# Reshaping a nanobody against an IrrE N-terminal-like domain-containing protein

The starting design is a 117-residue nanobody that rests its three CDR loops and part of its framework against the strands, loops and an adjoining helix of its target, an IrrE N-terminal-like domain-containing protein from Microbacteriaceae. All structures and binding effects described here are computed predictions, not measurements.

Target sequence, possibly one domain of the protein: MGSYEPEAHLDALGVQLVEYPLRASNGLYVDDVRTVLVRPRLKKIHRRSVLAHEAAHAEARHRDVGLLLPKLEHFADLTAARRLIDAELLDDLRKWRHDPAEWCVELAVTPHLLRVYLAAS

Starting nanobody: QVQLQESGGGLVQPGGSLRLSCAASGSTIIGKAMGWYRQAPGKQREPVAISLTADRSEYAEPVKGRFTISRDNAQNKVYLQMNSLKPEDTAVYYCWLPGGGLRDKSWGQGTQVTVSS

Co-folded model of the target and the binder:
């Protein structure tokens, strides 16, 4: 398991975390108020991945995060994936396991972020 | 030290309207996320609305289209306009703004809203 903890990272950045029932997404970073909103009651792995993505926006001070800026969303996904995924563990899993769903469980990451990571490798 | 004072609650018939006000002192509301939570008897405090910027707000699904949050930066106040009130809106309404830590919030004392025939 990697040592990256998204909530600790947000705290170090001085970013407030608010659980809010968003309609269109599972997370949202708003730079003007240095705040991440996250949908309540997300499963642990899903929440971890969402917060890592939003922390990437917060660290970069992105002001217009959404569908209109797809390269900023890709940057956030790739940054999150690289922080969450233990590359050595993934290499071992690829050698000895045939089911990518098992990889996501062992890596504690969503299938989406795993796909982003693999496409960039 | 931030002090928050809610007002504007009361007893209203279903379909009625109320405007809640929250006055902040000890800190500016400018550059801060602010909002309203509510707590019905026996239930956990739940979000109602959050003001993120002058032009950006989010609303909980049960109140969307009926409630409007706004702010007056010059008077250091935030408002909640509540229209088409329903009995399920009965609760103590609290305003909040960020504290110093990741999840810290400063809360007011709350204002009671009762929607009843």
């Amino acid at each position: 398991m990697g040592s990256y903890e998204p909530e600790a990272h947000l705290d170090a950045l001085g970013v407030q975390l608010v659980e809010y029932p968003l309609r269109a997404s599972n997370g949202l970073y708003v730079d003007d108020v240095r705040t991440v909103l996250v949908r309540p009651r997300l499963k642990k792995i899903h929440r971890r991945s969402v917060l890592a993505h939003e922390a990437a926006h917060a660290e970069a001070r992105h002001r217009d995060v959404g569908l209109l800026l797809p390269k900023l969303e890709h940057f956030a996904d790739l940054t999150a994936a690289r922080r969450l995924i233990d590359a050595e563990l993934l290499d071992d899993l690829r050698k000895w396991r045939h089911d990518p769903a098992e990889w996501c469980v062992e890596l504690a990451v969503t299938p989406h972020l795993l796909r982003v990571y693999l496409a960039a490798s | 030290q931030v002090q928050l004072q809610e007002s504007g609650g009361g007893l209203v018939q279903p379909g009625g309207s109320l405007r809640l006000s929250c006055a902040a002192s000890g800190s500016t509301i400018i550059g801060k996320a602010m909002g309203w939570y509510r707590q019905a008897p026996g239930k956990q405090r739940e979000p109602v609305a959050i003001s993120l910027t002058a032009d950006r707000s989010e609303y909980a699904e049960p109140v969307k289209g009926r409630f409007t949050i706004s702010r007056d930066n010059a008077q250091n106040k935030v408002y909640l306009q509540m229209n088409s009130l329903k009995p399920e809106d009965t609760a103590v309404y609290y305003c909040w703004l960020p504290g110093g830590g990741l999840r810290d919030k400063s809360w007011g004392q709350g204002t009671q809203v009762t929607v009843s025939s």

Numbering is sequential along each chain, not by an antibody scheme. The nanobody's Pro47, Ile50 and residues 58 to 60 gather around target Tyr20, while Leu52 lies against target Val30 and Leu37. In CDR3, Trp96 meets target Val18, Leu102 forms a backbone hydrogen bond with target Leu17, and Arg103 makes a salt bridge with target Glu7.

Each round applies mutations to the current lead, the best nanobody so far.

## Round 1: Pro98 to Ile, Leu102 to Phe

What happens when CDR3 takes on two larger hydrophobic side chains?

Result: The pair is expected to reduce affinity, and the starting design stays. Pro98 ordinarily rests on target Gln16, and Leu102 on target Leu10, Asp11, Gln16 and Leu17. The variant cannot be placed reliably, so its contacts are unknown. Losing proline may loosen the loop.

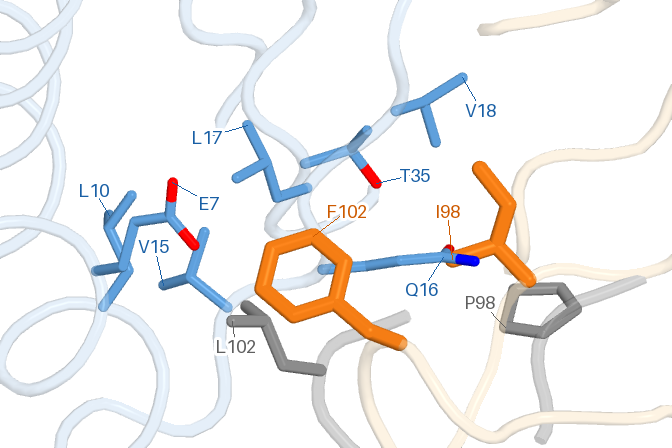
Leu102 to Phe and Pro98 to Ile, overlaid on the earlier pose near target Leu10, Gln16 and Leu17, with old side chains gray, new ones orange and target residues blue. Throughout, dashed lines are the polar contacts of just the one model drawn; the description keeps to bonds found in a majority of the models.

## Round 2: Ile30 to Arg, Tyr59 to Pro, Lys105 to Leu

How does the design fare with a charge added to CDR1, a proline in CDR2 and a charge removed from CDR3?

Result: These mutations are expected to enhance affinity greatly, and all three enter the current lead. Position 30 has no stable contact before or after, Pro59 gives up a backbone hydrogen bond to target Tyr20, and position 105 shifts from grazing target Val18 to grazing target Gln16. None of that explains the gain. Elsewhere, Lys64 stops pressing on target Arg23 and Arg103 leaves target Arg47, so less repulsion between positive charges may contribute.

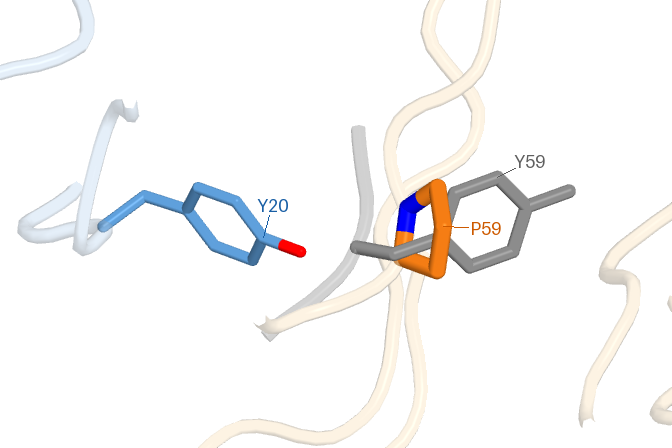
Tyr59 to Pro beside target Tyr20.

## Round 3: Pro59 to Ala, Trp96 to Tyr

What follows from a more flexible residue in CDR2 and a smaller aromatic ring in CDR3?

Result: A large reduction in affinity is expected, so neither is kept. Pro59 only brushes target Tyr20, whereas Trp96 sits against target Val18. No dependable binding arrangement emerges for the variant. Tyrosine may cover that valine less well, though the two effects cannot be separated.

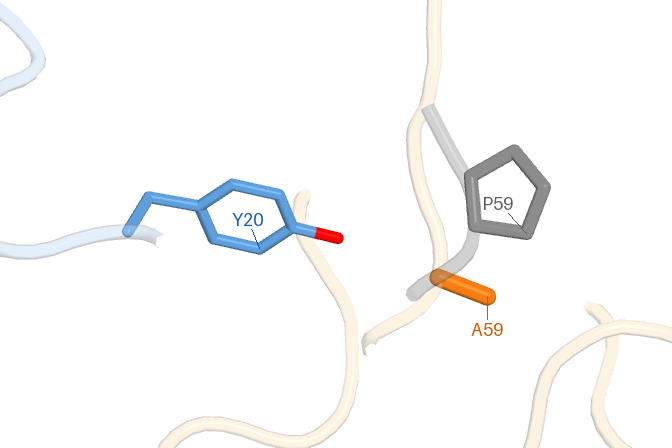
Pro59 to Ala beside target Tyr20.

## Round 4: Gly31 to Asn, Arg56 to Asn

Does asparagine suit these positions in CDR1 and CDR2?

Result: The change is expected to reduce affinity and is dropped. Asn31 skims target Asp32 and Val33 just as glycine does, while Asn56 loses arginine's light touch on target Leu28 and Val30. Lys64 also returns to target Arg23, possibly an unfavorable meeting of like charges.

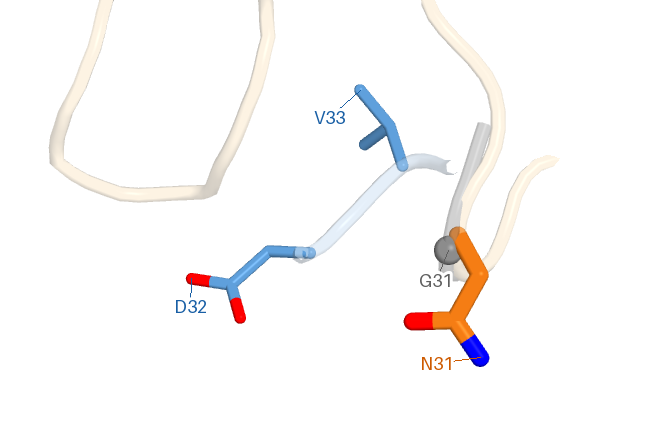
Gly31 to Asn near target Asp32 and Val33.

## Round 5: Leu52 to Val, Asp104 to Ser

What is the effect of smaller side chains in CDR2 and CDR3?

Result: Affinity is expected to fall sharply, leaving the current lead in place. Leu52 spans target Val30 and Leu37, but the shorter valine reaches only the former, and neighboring Thr53 loses target Asp32. Ser104 lacks aspartate's faint contact with target Gln16. Thinner hydrophobic packing is a plausible cause.

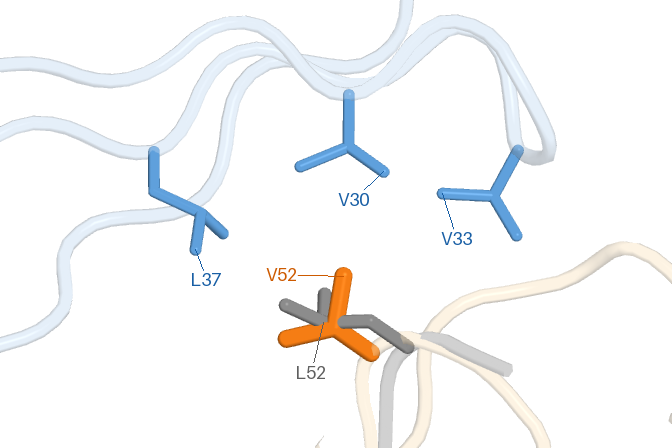
Leu52 to Val with target Val30, Val33 and Leu37.

## Round 6: Arg56 to Asn, Asp104 to Leu

What if CDR2 gives up a positive charge and CDR3 a negative one?

Result: This pair is expected to reduce affinity greatly and is discarded. Arg56 lightly touches target Leu28 and Val30, as Asp104 does target Gln16. The variant has no trustworthy placement, and such marginal contacts do not explain so large a loss.

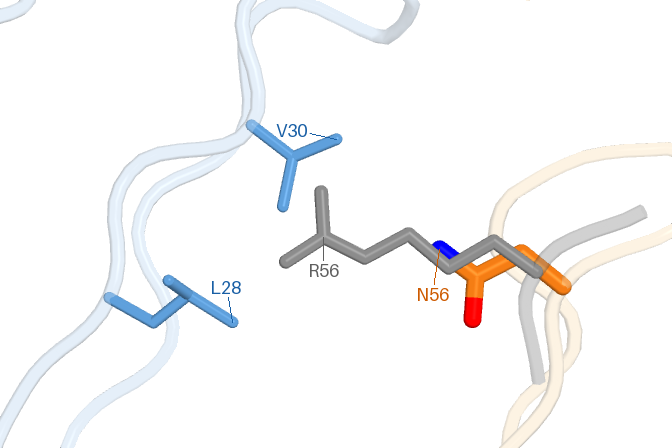
Arg56 to Asn near target Leu28 and Val30.

## Round 7: Leu52 to His, Thr53 to His, Pro98 to Ser

How do adjacent histidines in CDR2 perform alongside a serine in CDR3?

Result: Much lower affinity is expected, and the current lead stands. Before the change, Leu52 contacts target Val30 and Leu37, Thr53 target Asp32, and Pro98 target Gln16. Afterward the nanobody's position is uncertain. A polar ring at 52 may be a poor match for those aliphatic partners.

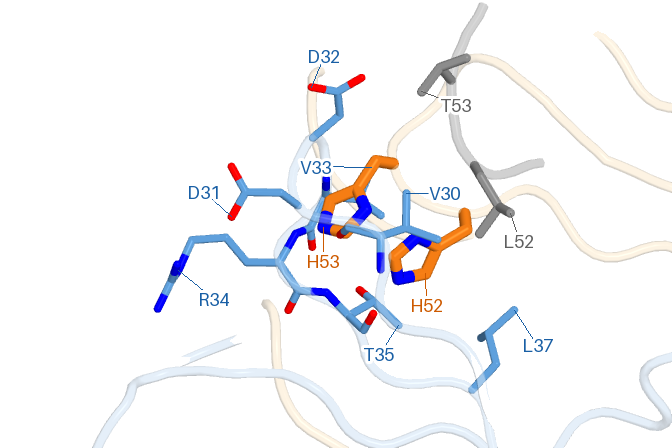
Leu52 to His and Thr53 to His, overlaid on the earlier pose near target Val30, Asp32 and Leu37.

## Round 8: Ile50 to Phe, Glu58 to Lys

What do an aromatic ring and a charge reversal do in CDR2?

Result: Together they are expected to reduce affinity markedly, so both are set aside. Ile50 nestles against target Tyr20 and Leu37, and Glu58 hydrogen-bonds with target Tyr20 and the backbone of target Arg23. The new contacts cannot be assigned. Phenylalanine might crowd the site, and lysine might repel the target's arginine.

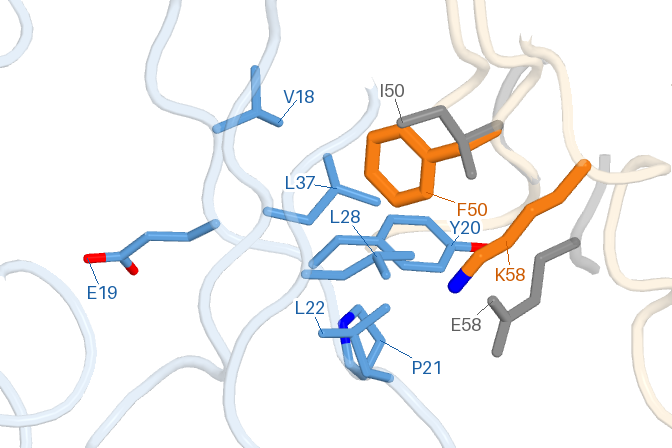
Ile50 to Phe and Glu58 to Lys, overlaid on the earlier pose near target Tyr20, Leu22 and Leu37.

## Round 9: Ala33 to Glu, Leu105 to Arg

How does the interface respond to new charges in CDR1 and CDR3?

Result: The expected outcome is a steep reduction in affinity, and neither mutation is retained. Ala33 just reaches target Val33 and Thr35, and Leu105 grazes target Gln16. No reliable complex is predicted for the variant, but burying glutamate beside a valine could be costly.

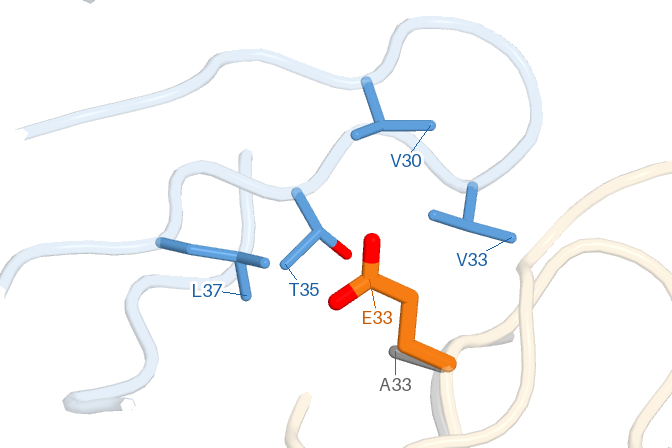
Ala33 to Glu, overlaid on the earlier pose near target Val33 and Thr35.

## Round 10: Met34 to Ile, Pro59 to Tyr

What comes of a branched side chain in CDR1 plus the original tyrosine in CDR2?

Result: The combination is expected to reduce affinity strongly and goes no further. Met34 has no lasting target contact, and Pro59 only skims target Tyr20. With the variant's placement unresolved, the contacts offer no explanation.

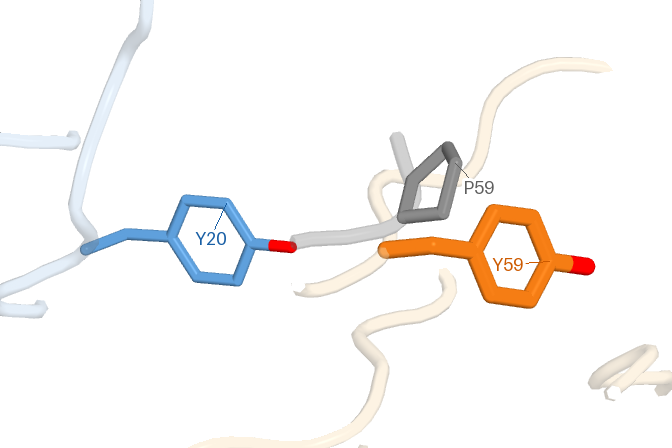
Pro59 to Tyr beside target Tyr20.

## Round 11: Ser57 to Ala, Pro59 to Tyr

What if that tyrosine is paired with a nearby alanine in CDR2?

Result: Affinity is again expected to drop greatly, and the current lead is unchanged. Position 57 makes no steady contact either way, and Tyr59 recovers its backbone hydrogen bond to target Tyr20. Arg56 gains a salt bridge with target Asp64, while Arg103 trades its bridge to target Glu7 for contact with target Asp11. That trade may cost more than the new bonds provide.

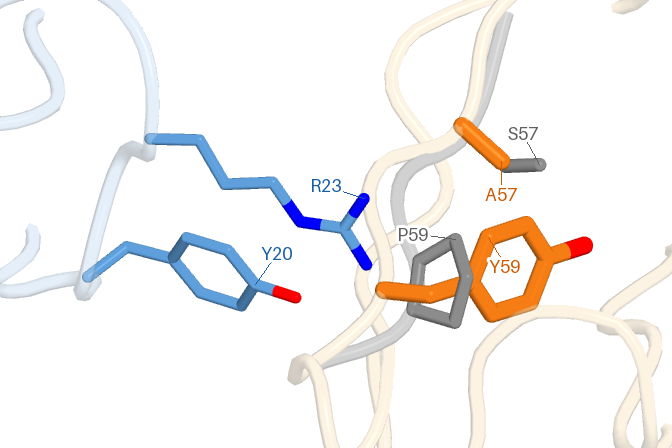
Pro59 to Tyr and Ser57 to Ala near target Tyr20 and Arg23.

## Round 12: Ala33 to Val, Glu58 to Leu

Does making CDR1 and CDR2 more hydrophobic change the prediction?

Result: Affinity is expected to stay about the same, so the pair is not adopted. The new valine sits more fully on target Val33 and Thr35 than alanine does. Leu58 keeps the packing and backbone bond with target Tyr20 but loses the hydrogen bond to target Arg23, and Arg56 bridges to target Asp64. Gains and losses may cancel.

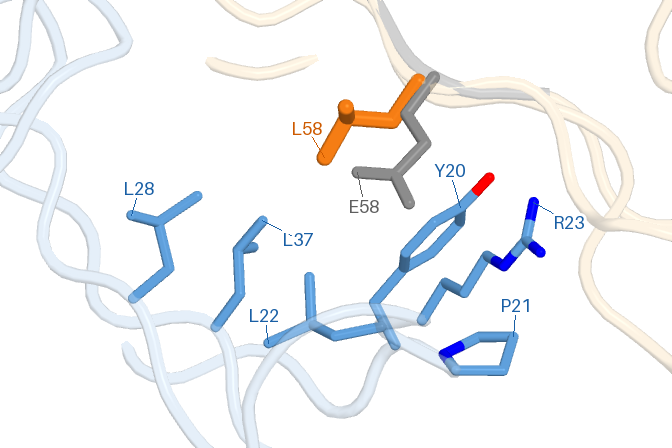
Glu58 to Leu with target Tyr20, Leu22 and Arg23.

## Round 13: Leu52 to Tyr, Gly101 to Asn

How does added polar bulk fare in CDR2 and CDR3?

Result: It is expected to reduce affinity severely, and the current lead holds. Leu52 fits against target Val30 and Leu37, while Gly101 brushes target Gln16. The variant cannot be positioned with confidence. Tyrosine may be too large for that patch, or asparagine may restrict the CDR3 backbone.

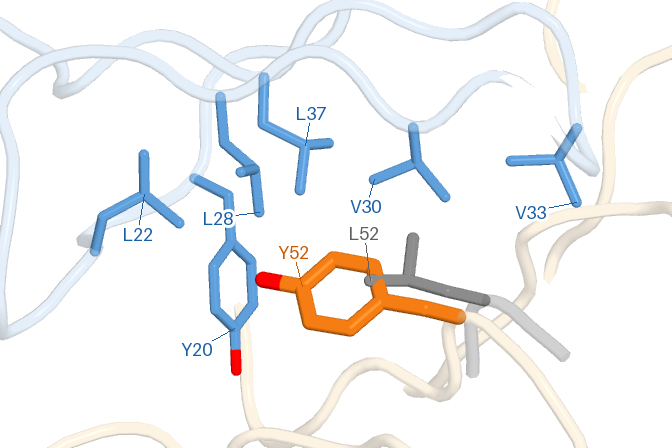
Leu52 to Tyr near target Leu28, Val30 and Leu37.

## Round 14: Glu58 to Leu, Pro59 to Tyr, Leu102 to Ile

What happens when two earlier CDR2 mutations join a differently branched side chain in CDR3?

Result: Little change in affinity is expected, and none is carried forward. Leu58 still lies on target Tyr20 but loses glutamate's hydrogen bonds, while Tyr59 makes a backbone bond to that tyrosine. In the current lead, Leu102 rests on target Asp11 and Gly14; Ile102 covers target Glu7, Leu10, Asp11 and Leu17 and restores the backbone bond to the last. Arg56 gains a bridge to target Asp64, but Arg103 approaches positively charged target Arg47. These shifts appear to balance.

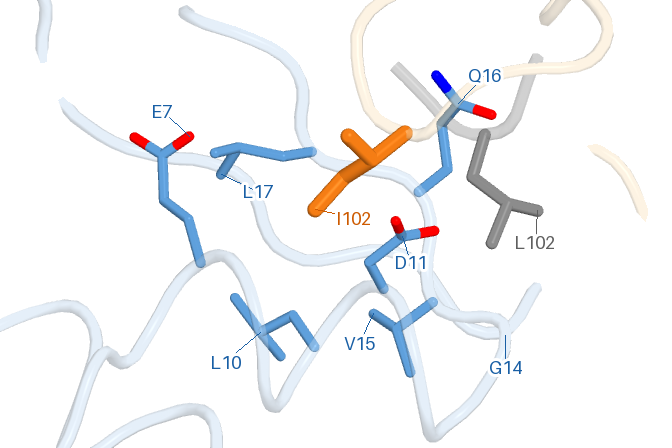
Leu102 to Ile among target Glu7, Leu10, Asp11 and Leu17.

## Round 15: Ala33 to Val, Leu102 to Phe

How do valine in CDR1 and phenylalanine in CDR3 behave together?

Result: They are expected to enhance affinity, and both join the current lead. Valine firms up alanine's slight contact with target Val33 and Thr35. Phe102 spreads further than leucine, across target Glu7, Leu10, Asp11, Val15 and Leu17, and pairs its backbone with that of target Leu17. Arg103 adds a salt bridge to target Glu19 but nears target Arg47, and Leu52 slips off target Val30. The ring probably fills space between helix and strand, which suggests, without proving, that Pro98 to Ile is the liability in round 1.

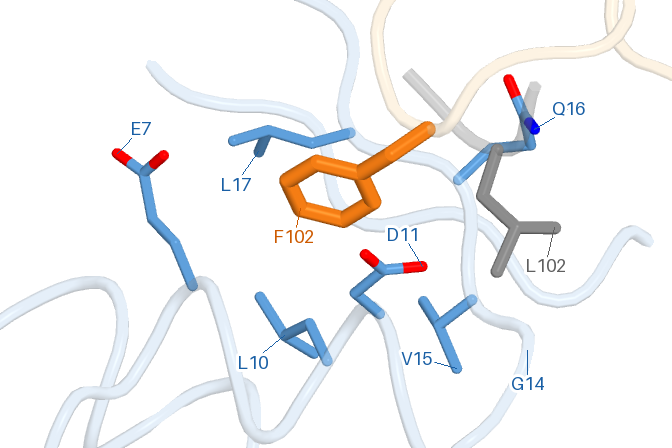
Leu102 to Phe among target Glu7, Leu10, Val15 and Leu17.

## Round 16: Gly101 to Tyr, Phe102 to Leu

What if the aromatic ring sits one position earlier in CDR3?

Result: The move is expected to reduce affinity and is not kept. Gly101's backbone hydrogen bond to target Gln16 gives way to a glancing contact between Tyr101 and target Asp11. Of phenylalanine's partners, Leu102 retains only target Leu17. New contacts from Glu58, Pro59 and Glu61 to target Arg23 apparently fail to compensate.

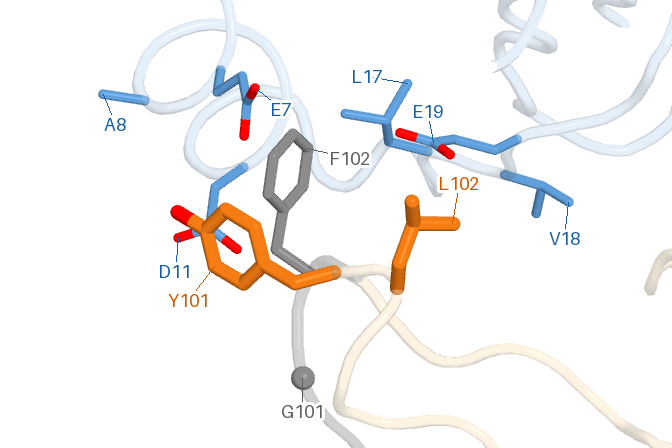
Phe102 to Leu and Gly101 to Tyr near target Asp11 and Leu17, with the old binder overlaid on the new pose.

## Round 17: Arg56 to Val, Gly99 to Ser, Arg103 to Glu

What follows when CDR2 and CDR3 each lose an arginine and CDR3 also loses a glycine?

Result: Reduced affinity is expected, so the current lead remains. Arg103 forms salt bridges with target Glu7 and Glu19; Glu103 still touches target Leu17 but loses both bridges and sets a negative charge beside target Glu7, a likely penalty. Val56 and Ser99 shed only faint contacts, and Glu61 gains a bridge to target Arg23.

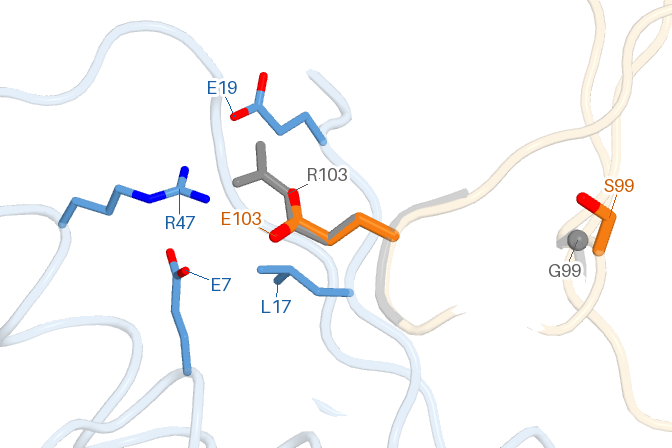
Arg103 to Glu and Gly99 to Ser with target Glu7, Leu17, Glu19 and Arg47.

## Round 18: Gly31 to Ser, Leu52 to Ile

What do a small hydroxyl side chain in CDR1 and a shifted branch point in CDR2 bring?

Result: The pair is expected to enhance affinity, and the variant becomes the current lead. Ser31 grazes target Asp32 and Val33 much as glycine does. Ile52 holds target Leu37 and regains target Val30, making it the likelier contributor, although it is not tested alone.

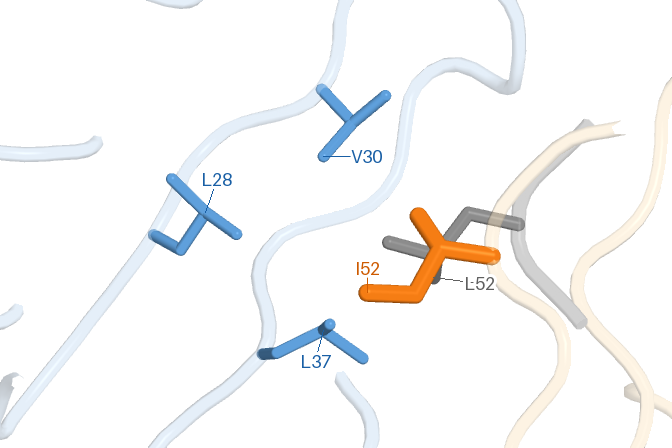
Leu52 to Ile with target Leu28, Val30 and Leu37.

## The final design and what this target favors

The round 18 design is the best overall, with predicted affinity far above that of the start. It carries Ile30 to Arg, Gly31 to Ser, Ala33 to Val, Leu52 to Ile, Tyr59 to Pro, Leu102 to Phe and Lys105 to Leu, and its interface is modelled with confidence.

Final nanobody: QVQLQESGGGLVQPGGSLRLSCAASGSTIRSKVMGWYRQAPGKQREPVAISITADRSEPAEPVKGRFTISRDNAQNKVYLQMNSLKPEDTAVYYCWLPGGGFRDLSWGQGTQVTVSS

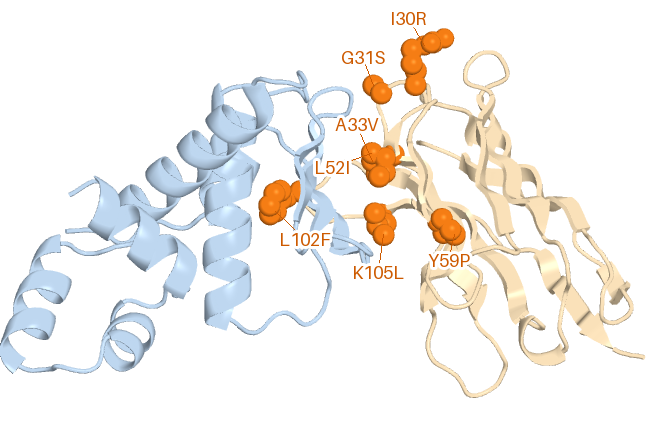
The whole final complex, with the target pale blue, the binder pale orange and side chains that differ from the start as orange spheres.

Because every round combines mutations, preferences at single positions are inferences. The predictions favor well-fitted hydrophobic side chains: valine at 33 against target Val33 and Thr35, isoleucine at 52 across target Val30 and Leu37, and phenylalanine at 102 against target Leu10, Val15 and Leu17. They also favor keeping Pro47 and Ile50 on target Tyr20, Trp96 on target Val18, and Pro98 and Gly101 by target Gln16. Backbone hydrogen bonds to target Gln16, Leu17 and Tyr20 and a positive residue at 103 facing target Glu7 complete the interface. Proline at 59 accompanies the largest gain, though tyrosine is tolerated in one combination.

The predictions disfavor variants with a shorter side chain or a polar ring at 52, a negative charge at 33 or 103, or added bulk at 101. They also argue for caution at the rim, since every variant replacing Arg56 or Asp104 is expected to reduce affinity, however lightly those residues touch the target.